# A nanobody on the helices and loops of a PIN family toxin

The starting design is a 112-residue nanobody (VHH) that lies against a bacterial PIN family toxin, from a toxin-antitoxin system, using all three CDRs and part of its framework. All structures and outcomes here are computed predictions, and none comes from an assay.

Target sequence: MGKETKEGLRVVLDTNVFVSALLFRGETAKLVRWWQEGKIVPVVTGETYDELVTALKYPKFKLSAEESKAVMNEEVLPYIDVIEVTHPVKGTSPDPDDDKFLSCAVSGKTTYLVTGDKGLLSLGQYRGLRITGVREFIEKMEKK

Starting nanobody: EVQLVESGGGLVQAGGSLRLSCVASGITDGLYSMAWYRQPPGNERDWVATILPTGTLYADSVKGRFTVSRDNAKNTLYLQMNSLEPEDTATYYCWDRQRNIWGQGTLVTVSS

This is the structural model for those sequences.
Amino acid sequence: MGKETKEGLRVVLDTNVFVSALLFRGETAKLVRWWQEGKIVPVVTGETYDELVTALKYPKFKLSAEESKAVMNEEVLPYIDVIEVTHPVKGTSPDPDDDKFLSCAVSGKTTYLVTGDKGLLSLGQYRGLRITGVREFIEKMEKK
Amino acid sequence: EVQLVESGGGLVQAGGSLRLSCVASGITDGLYSMAWYRQPPGNERDWVATILPTGTLYADSVKGRFTVSRDNAKNTLYLQMNSLEPEDTATYYCWDRQRNIWGQGTLVTVSS
């Protein structure tokens, strides 16, 4: 059974894109439907996963502890590929806290890093990884 | 002005079913990221169920017995409650998380 169900397009989503897709209406919510359908596979590391868990607990999202756990257990965990960092990236992004997403994307052999962060977007590409905005990524996916 | 009005509460025997409705007025962009909470007598509000744009979530205490749904054409959120237990006795509230607007509540009493 292994990885048979995770053959879709491998992507990294920054934490804000992940949260936006999970909690709010709009075009970003299409990402959830696509990973539920197997069209994309979100790739995470322990560090990026932990950041998502922490972000869902921020008071502004008004999720109870039980509710935030349910989001992770039911809407995220069944669909993601959790990988180890084998190719760490340091000092590449303008914000060092964003290097974790690059490390995840390179180590996870992903095609896209989807982000709204201007610092990451300014890199454009990194070792064959395409760094794109949400709208651009959605347009690419719907073009087929 | 956005308003939420719950209905469908009442007295029901254990093992029975009820369907709660939450009608939203003043909403033009559909119901998404809505929740049901309940407040048992003398207690704080507890989370029951949440509907998101692409999924539904339930508290462990109601999973398998309750189903949340929406009809955006009618601006209505529903809570189907089956296999009711006395511990489900509470005032049930719908909540629009985005706007932080609560309904006035509808009382459900489950007798043994």

Numbering is sequential along each chain, with no antibody scheme applied. In CDR1, D29 and Y32 meet the target's loop residue R25. In CDR2, P53 and T54 rest on the target helix running from A29 to Q36, while L57 lies on A70, V71 and E74 of a second, acidic helix. Framework W47 also leans on that helix, and binder K63 pairs with its E74. In CDR3, W95 and R97 reach the target loop at K62, and R97 forms a salt bridge with target E67.

Each mutant is built on the current lead and compared with it. Substitutions always refer to the nanobody.

## CDR2 and CDR3 around the rim of the site

L52I+T54H is a predicted loss for binding. L52 only grazes target L22 and L23, whereas I52 sits against target E75. H54 keeps the threonine's contacts with target V32, R33 and Q36 and adds a hydrogen bond to the backbone of A29. The contacts look richer, so they do not explain the loss.

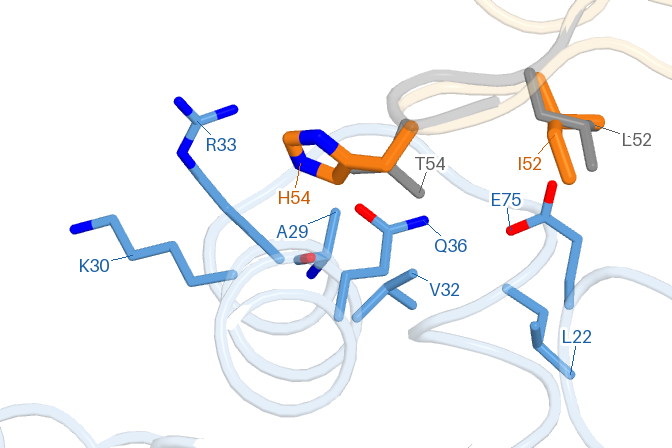
T54H and L52I near target L22, A29, V32, R33, Q36 and E75, with old side chains in gray, new ones in orange and target residues in blue. Each close-up shows one of several predicted models, with close polar atoms joined by dashes; the text goes by what most predictions agree on, which may be fewer bonds.

Under G55S+Q98E, predicted affinity for the target goes up, and this mutant becomes the current lead. S55 settles against target E75, which the glycine hardly reaches. Q98 has no stable partner, but E98 forms a salt bridge with target R25, and binder P53 now touches that arginine too. An acid is a natural match for R25, although either substitution could account for the gain.

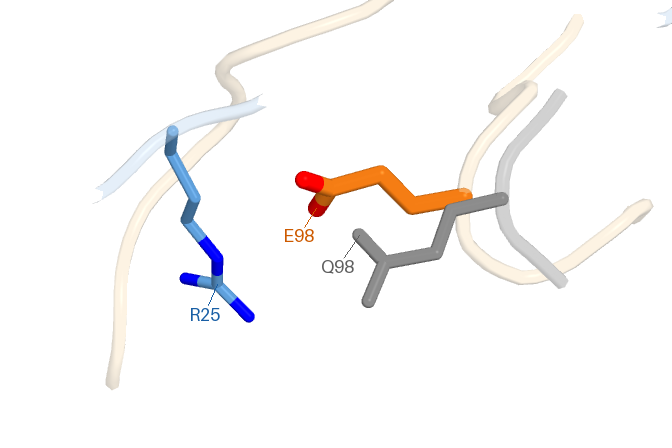
Q98E beside target R25.

Under Y58R+R97W, modelled binding is worse. R58 just brushes target E74, from a position that had no lasting contact. W97 spreads over target L23, F24 and F61 and hydrogen-bonds to the F61 backbone, but the arginine's salt bridge to target E67 is gone. The added hydrophobic contact may be poor compensation for that charge pair.

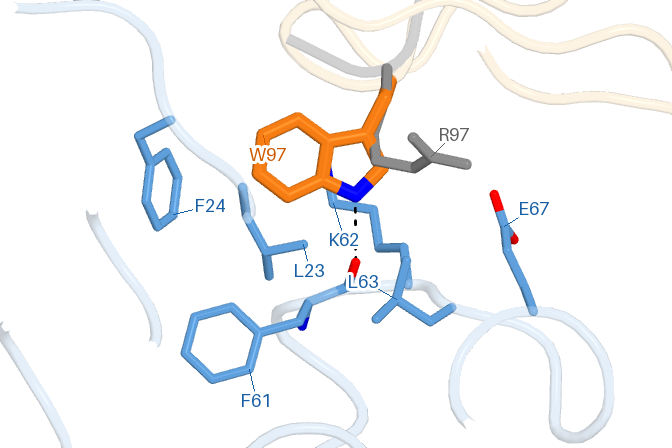
R97W among target L23, F24, F61, K62 and E67.

Following T54D+R99W, the nanobody is expected to bind less tightly. On paper both look helpful: D54 adds a salt bridge to target R33, and W99, though it finds no partner, removes a positive charge near target R25. However, binder P53 and E98 both stop packing against R25, which may outweigh those benefits.

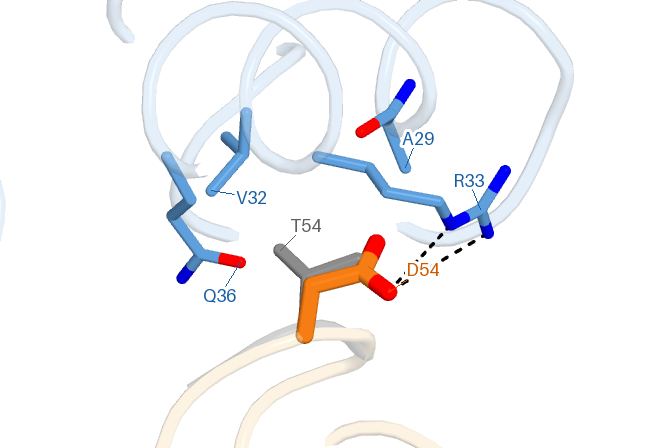
T54D with target A29, V32, R33 and Q36.

T54Y+N100S is a computed gain for binding, and both substitutions are carried forward. In the current lead T54 rests on target V32, while Y54 covers A29, V32 and R33 and keeps the backbone hydrogen bond to Q36. A flat ring plausibly suits this patch of small hydrophobic side chains and an arginine's aliphatic stem. S100 gives up a faint contact with target K62. Binder P53 also trades target R25 for A29, and binder R97 and E98 pick up target F61 and F24, so the effect need not be local.

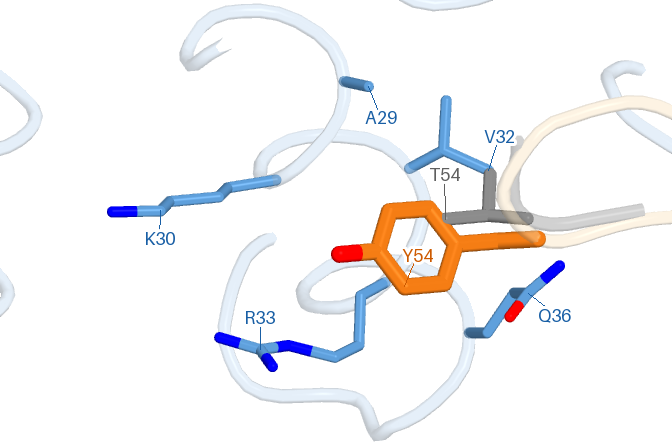
T54Y against target A29, K30, V32, R33 and Q36.

## The target's R25 and K62 loops and their neighbours

Under Y32F+L52Q+L57P+R97Y, predicted affinity drops sharply. The nanobody can no longer be placed reliably, so only the old contacts can guide us. Tyrosine cannot replace R97's salt bridge to target E67, and proline at 57 may distort the backbone where leucine lay on the acidic helix. The substitutions at 32, beside target R25, and at 52, near target L22 and L23, could also contribute.

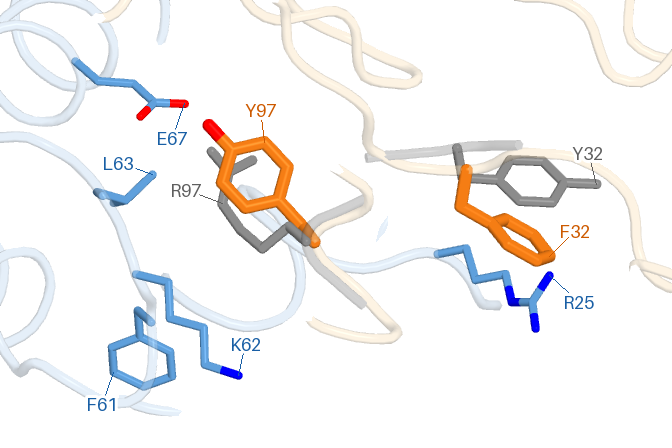
R97Y and Y32F, laid onto the earlier design's pose, with target R25, F61, K62 and E67.

Under E98D+R99I, modelled binding is essentially unaffected, and the lead stays as it is. The shorter D98 still hydrogen-bonds to the backbone of target R25, but loses the salt bridge and the contact with target F24, which binder R97 now touches. I99 makes no stable contact and removes a positive charge near R25. These small effects may simply cancel.

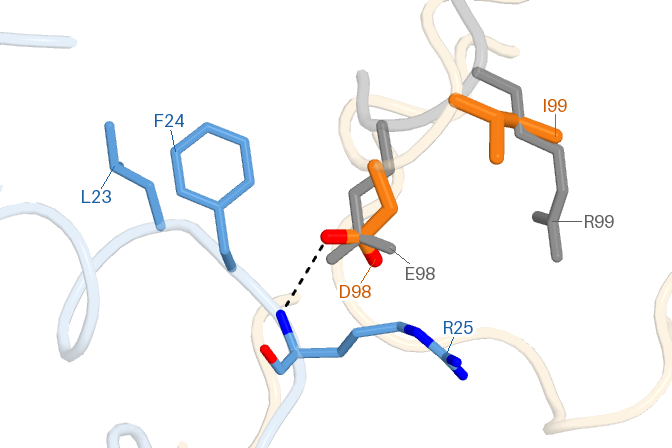
E98D and R99I beside target L23, F24 and R25.

Following T50Y+P53M+L57F+R97E, the nanobody is predicted to bind far less tightly, and no trustworthy arrangement of the complex emerges. In the lead, both T50 and R97 engage target E67. This mutant puts a bulky ring at the first position and a like charge at the second, a likely source of trouble. The effects of enlarging P53, on target A29, and L57, on the acidic helix, cannot be separated out.

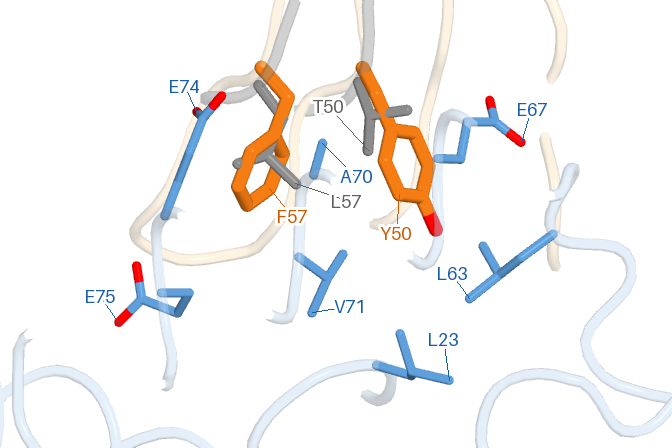
L57F and T50Y with target L23, L63, E67, A70, V71, E74 and E75.

Y54T+E98Q is a loss for predicted binding. T54 still touches target V32 and R33 but lets go of A29 and Q36. Q98 remains against target F24 and R25, without the glutamate's salt bridge or its hydrogen bond to the R25 backbone. Two patches lose contacts at once, and either could be responsible.

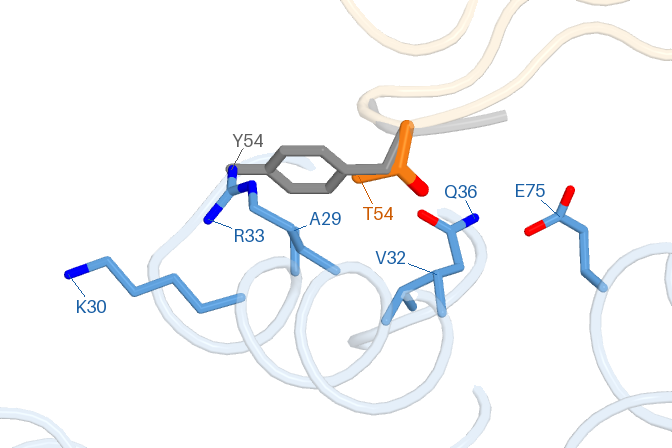
Y54T with target A29, V32, R33 and Q36.

## CDR2 along the acidic helix

Under G30K+L52I+S55D+L57M, computed affinity falls a long way. S55 hydrogen-bonds to target E75, whereas D55 presses a negative charge against it, and repulsion seems likely. I52 also moves onto E75, and M57 trades target E74 for the same residue. K30, like the glycine, scarcely reaches target R25. Binder D29 and Y54 lose their backbone hydrogen bonds as well, suggesting a wider disturbance.

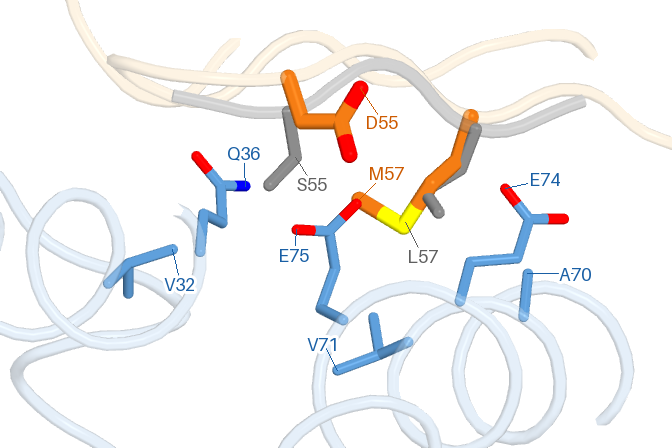
L57M and S55D along target A70, V71, E74 and E75.

Under G30I+A35D+Y54D+L57K, predicted binding is much worse, with no dependable pose to inspect. Judging from the lead, D35 would bring an acid close to target E67, while D54 and K57 put charges where uncharged side chains cover the two helices. I30 adds bulk where glycine only skims target R25. Any of these could contribute.

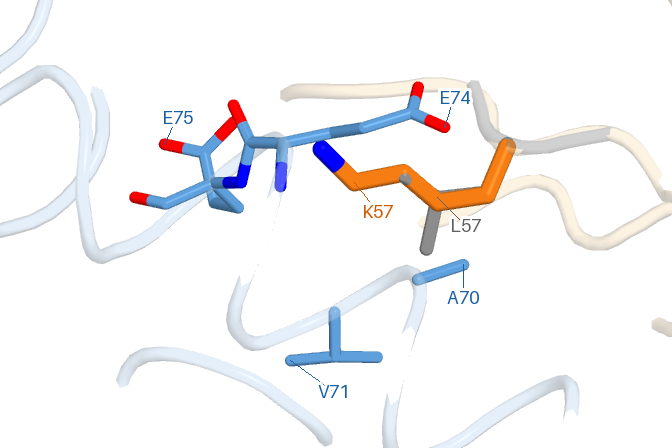
L57K, laid onto the earlier design's pose, with target A70, V71, E74 and E75.

Following D29Y+L57F+E98D+S100T, the nanobody is expected to bind more tightly, and all four substitutions enter the current lead. F57 keeps the leucine's contacts with target A70, V71 and E74 and extends to E75, covering more helix without adding charge. Y29 and D98 both give up salt bridges to target R25 but stay against it, and D98 retains the hydrogen bond to its backbone. T100 has no lasting partner. Binder R97 gains target F24, and binder R99 no longer sits close to R25. The credit cannot be divided, but the design evidently can improve without those two salt bridges.

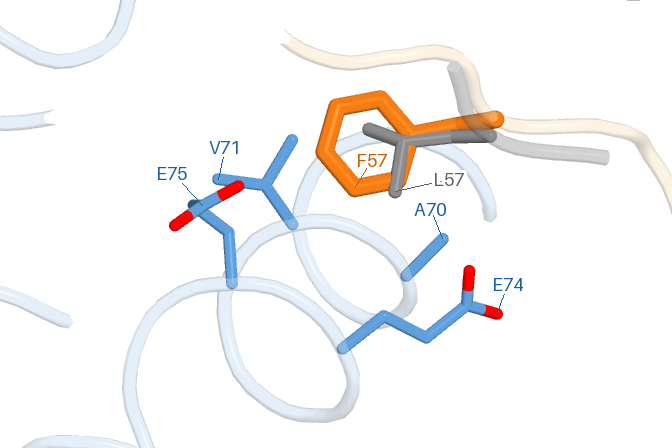
L57F over target A70, V71, E74 and E75.

## The target's L23 to R25 backbone and the adjoining helices

S33D+D98L is a large predicted loss for binding. S33 hydrogen-bonds to the backbone of target L23, which D33 hardly touches. L98 leans on target F24 but has no polar group to take over the hydrogen bond to the R25 backbone. Binder Y37 also loses its hydrogen bonds to target K62 and E67, and binder L52 comes off L23. The two short polar side chains may help seat the whole interface.

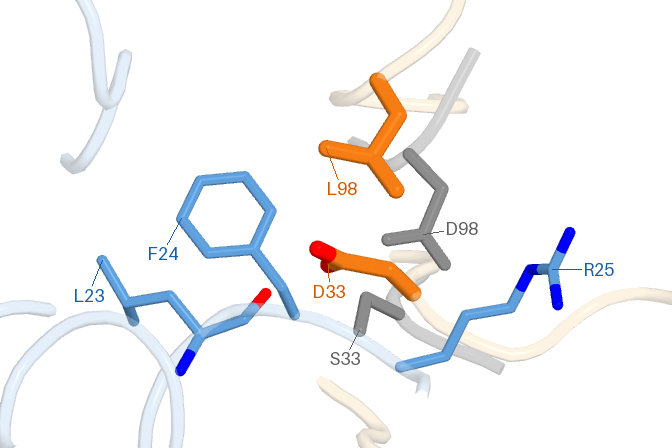
D98L and S33D beside target L23, F24 and R25.

Under Y54T+F57L, modelled affinity goes down. Restoring both starting residues gives up target A29 and Q36 at position 54, and target E75 at position 57. This supports the value of the two rings as a pair, without showing how much each provides.

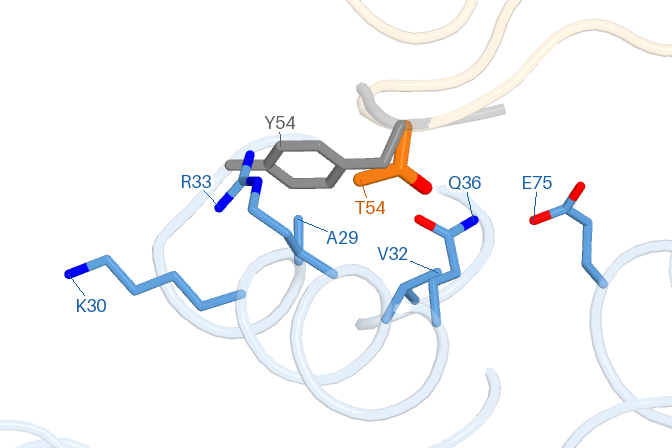
Y54T near target A29, V32, R33, Q36 and E75.

Under Y29F+Y54R+S55N+F57L, computed binding is far worse. R54 loses target A29 and Q36 and brings a positive charge next to target R33, probably an unfavorable meeting. L57 again falls short of target E75, and binder L52 loses target L23. F29 stays on target R25 and N55 gains a hydrogen bond to E75, so those two look harmless locally, though neither is tested alone.

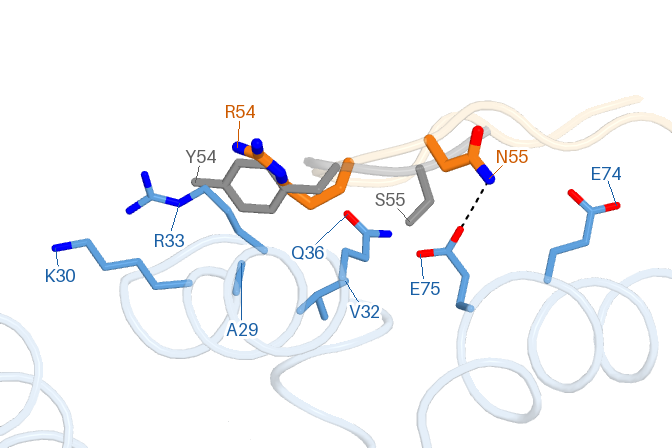
Y54R and S55N with target A29, V32, R33, Q36, E74 and E75.

Following A35G+D98H, the nanobody is predicted to bind much less tightly. H98 only grazes target F24 and R25, and the aspartate's hydrogen bond to the R25 backbone disappears. G35 loses a marginal contact with target E67 and may loosen its own strand. Binder Y37 and R97 also lose contacts with target K62 and F24 respectively, so the damage again seems to spread.

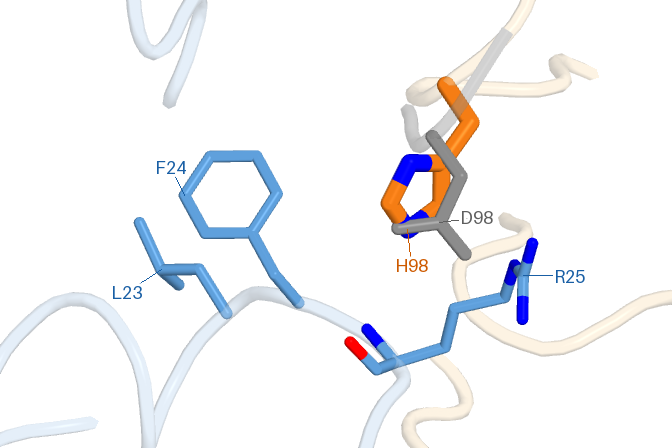
D98H beside target L23, F24 and R25.

## The whole interface

The best design carries D29Y+T54Y+G55S+L57F+Q98D+N100T relative to the start. Its predicted binding is far better, and its interface is modelled with confidence.

Final nanobody: EVQLVESGGGLVQAGGSLRLSCVASGITYGLYSMAWYRQPPGNERDWVATILPYSTFYADSVKGRFTVSRDNAKNTLYLQMNSLEPEDTATYYCWDRDRTIWGQGTLVTVSS

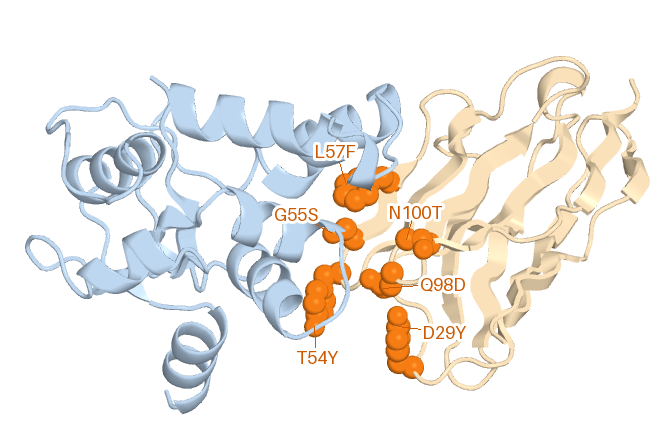
The final complex, with the target in pale blue, the nanobody in pale orange and the side chains that differ from the start as orange spheres.

Every mutant combines substitutions, so preferences at single positions are inferences. On the helices, the predictions favor uncharged aromatic side chains: tyrosine at 54 over target A29, V32 and R33, and phenylalanine at 57 over target A70, V71, E74 and E75. Along the exposed backbone of target L23 and R25, they favor short hydrogen-bonding side chains, with serine at 33 and an acid at 98, where glutamate also serves. Binder Y29 and Y32 lie against R25 itself.

Around target E67 and the K62 loop, the favored design keeps arginine at 97 and hydroxyl groups at 37 and 50, flanked by binder W47 and W95. The predictions argue against replacing R97, putting either charge at 54, or losing the acid at 98. They also disfavor designs that put proline or lysine at 57, or add acids facing target E67 and E75.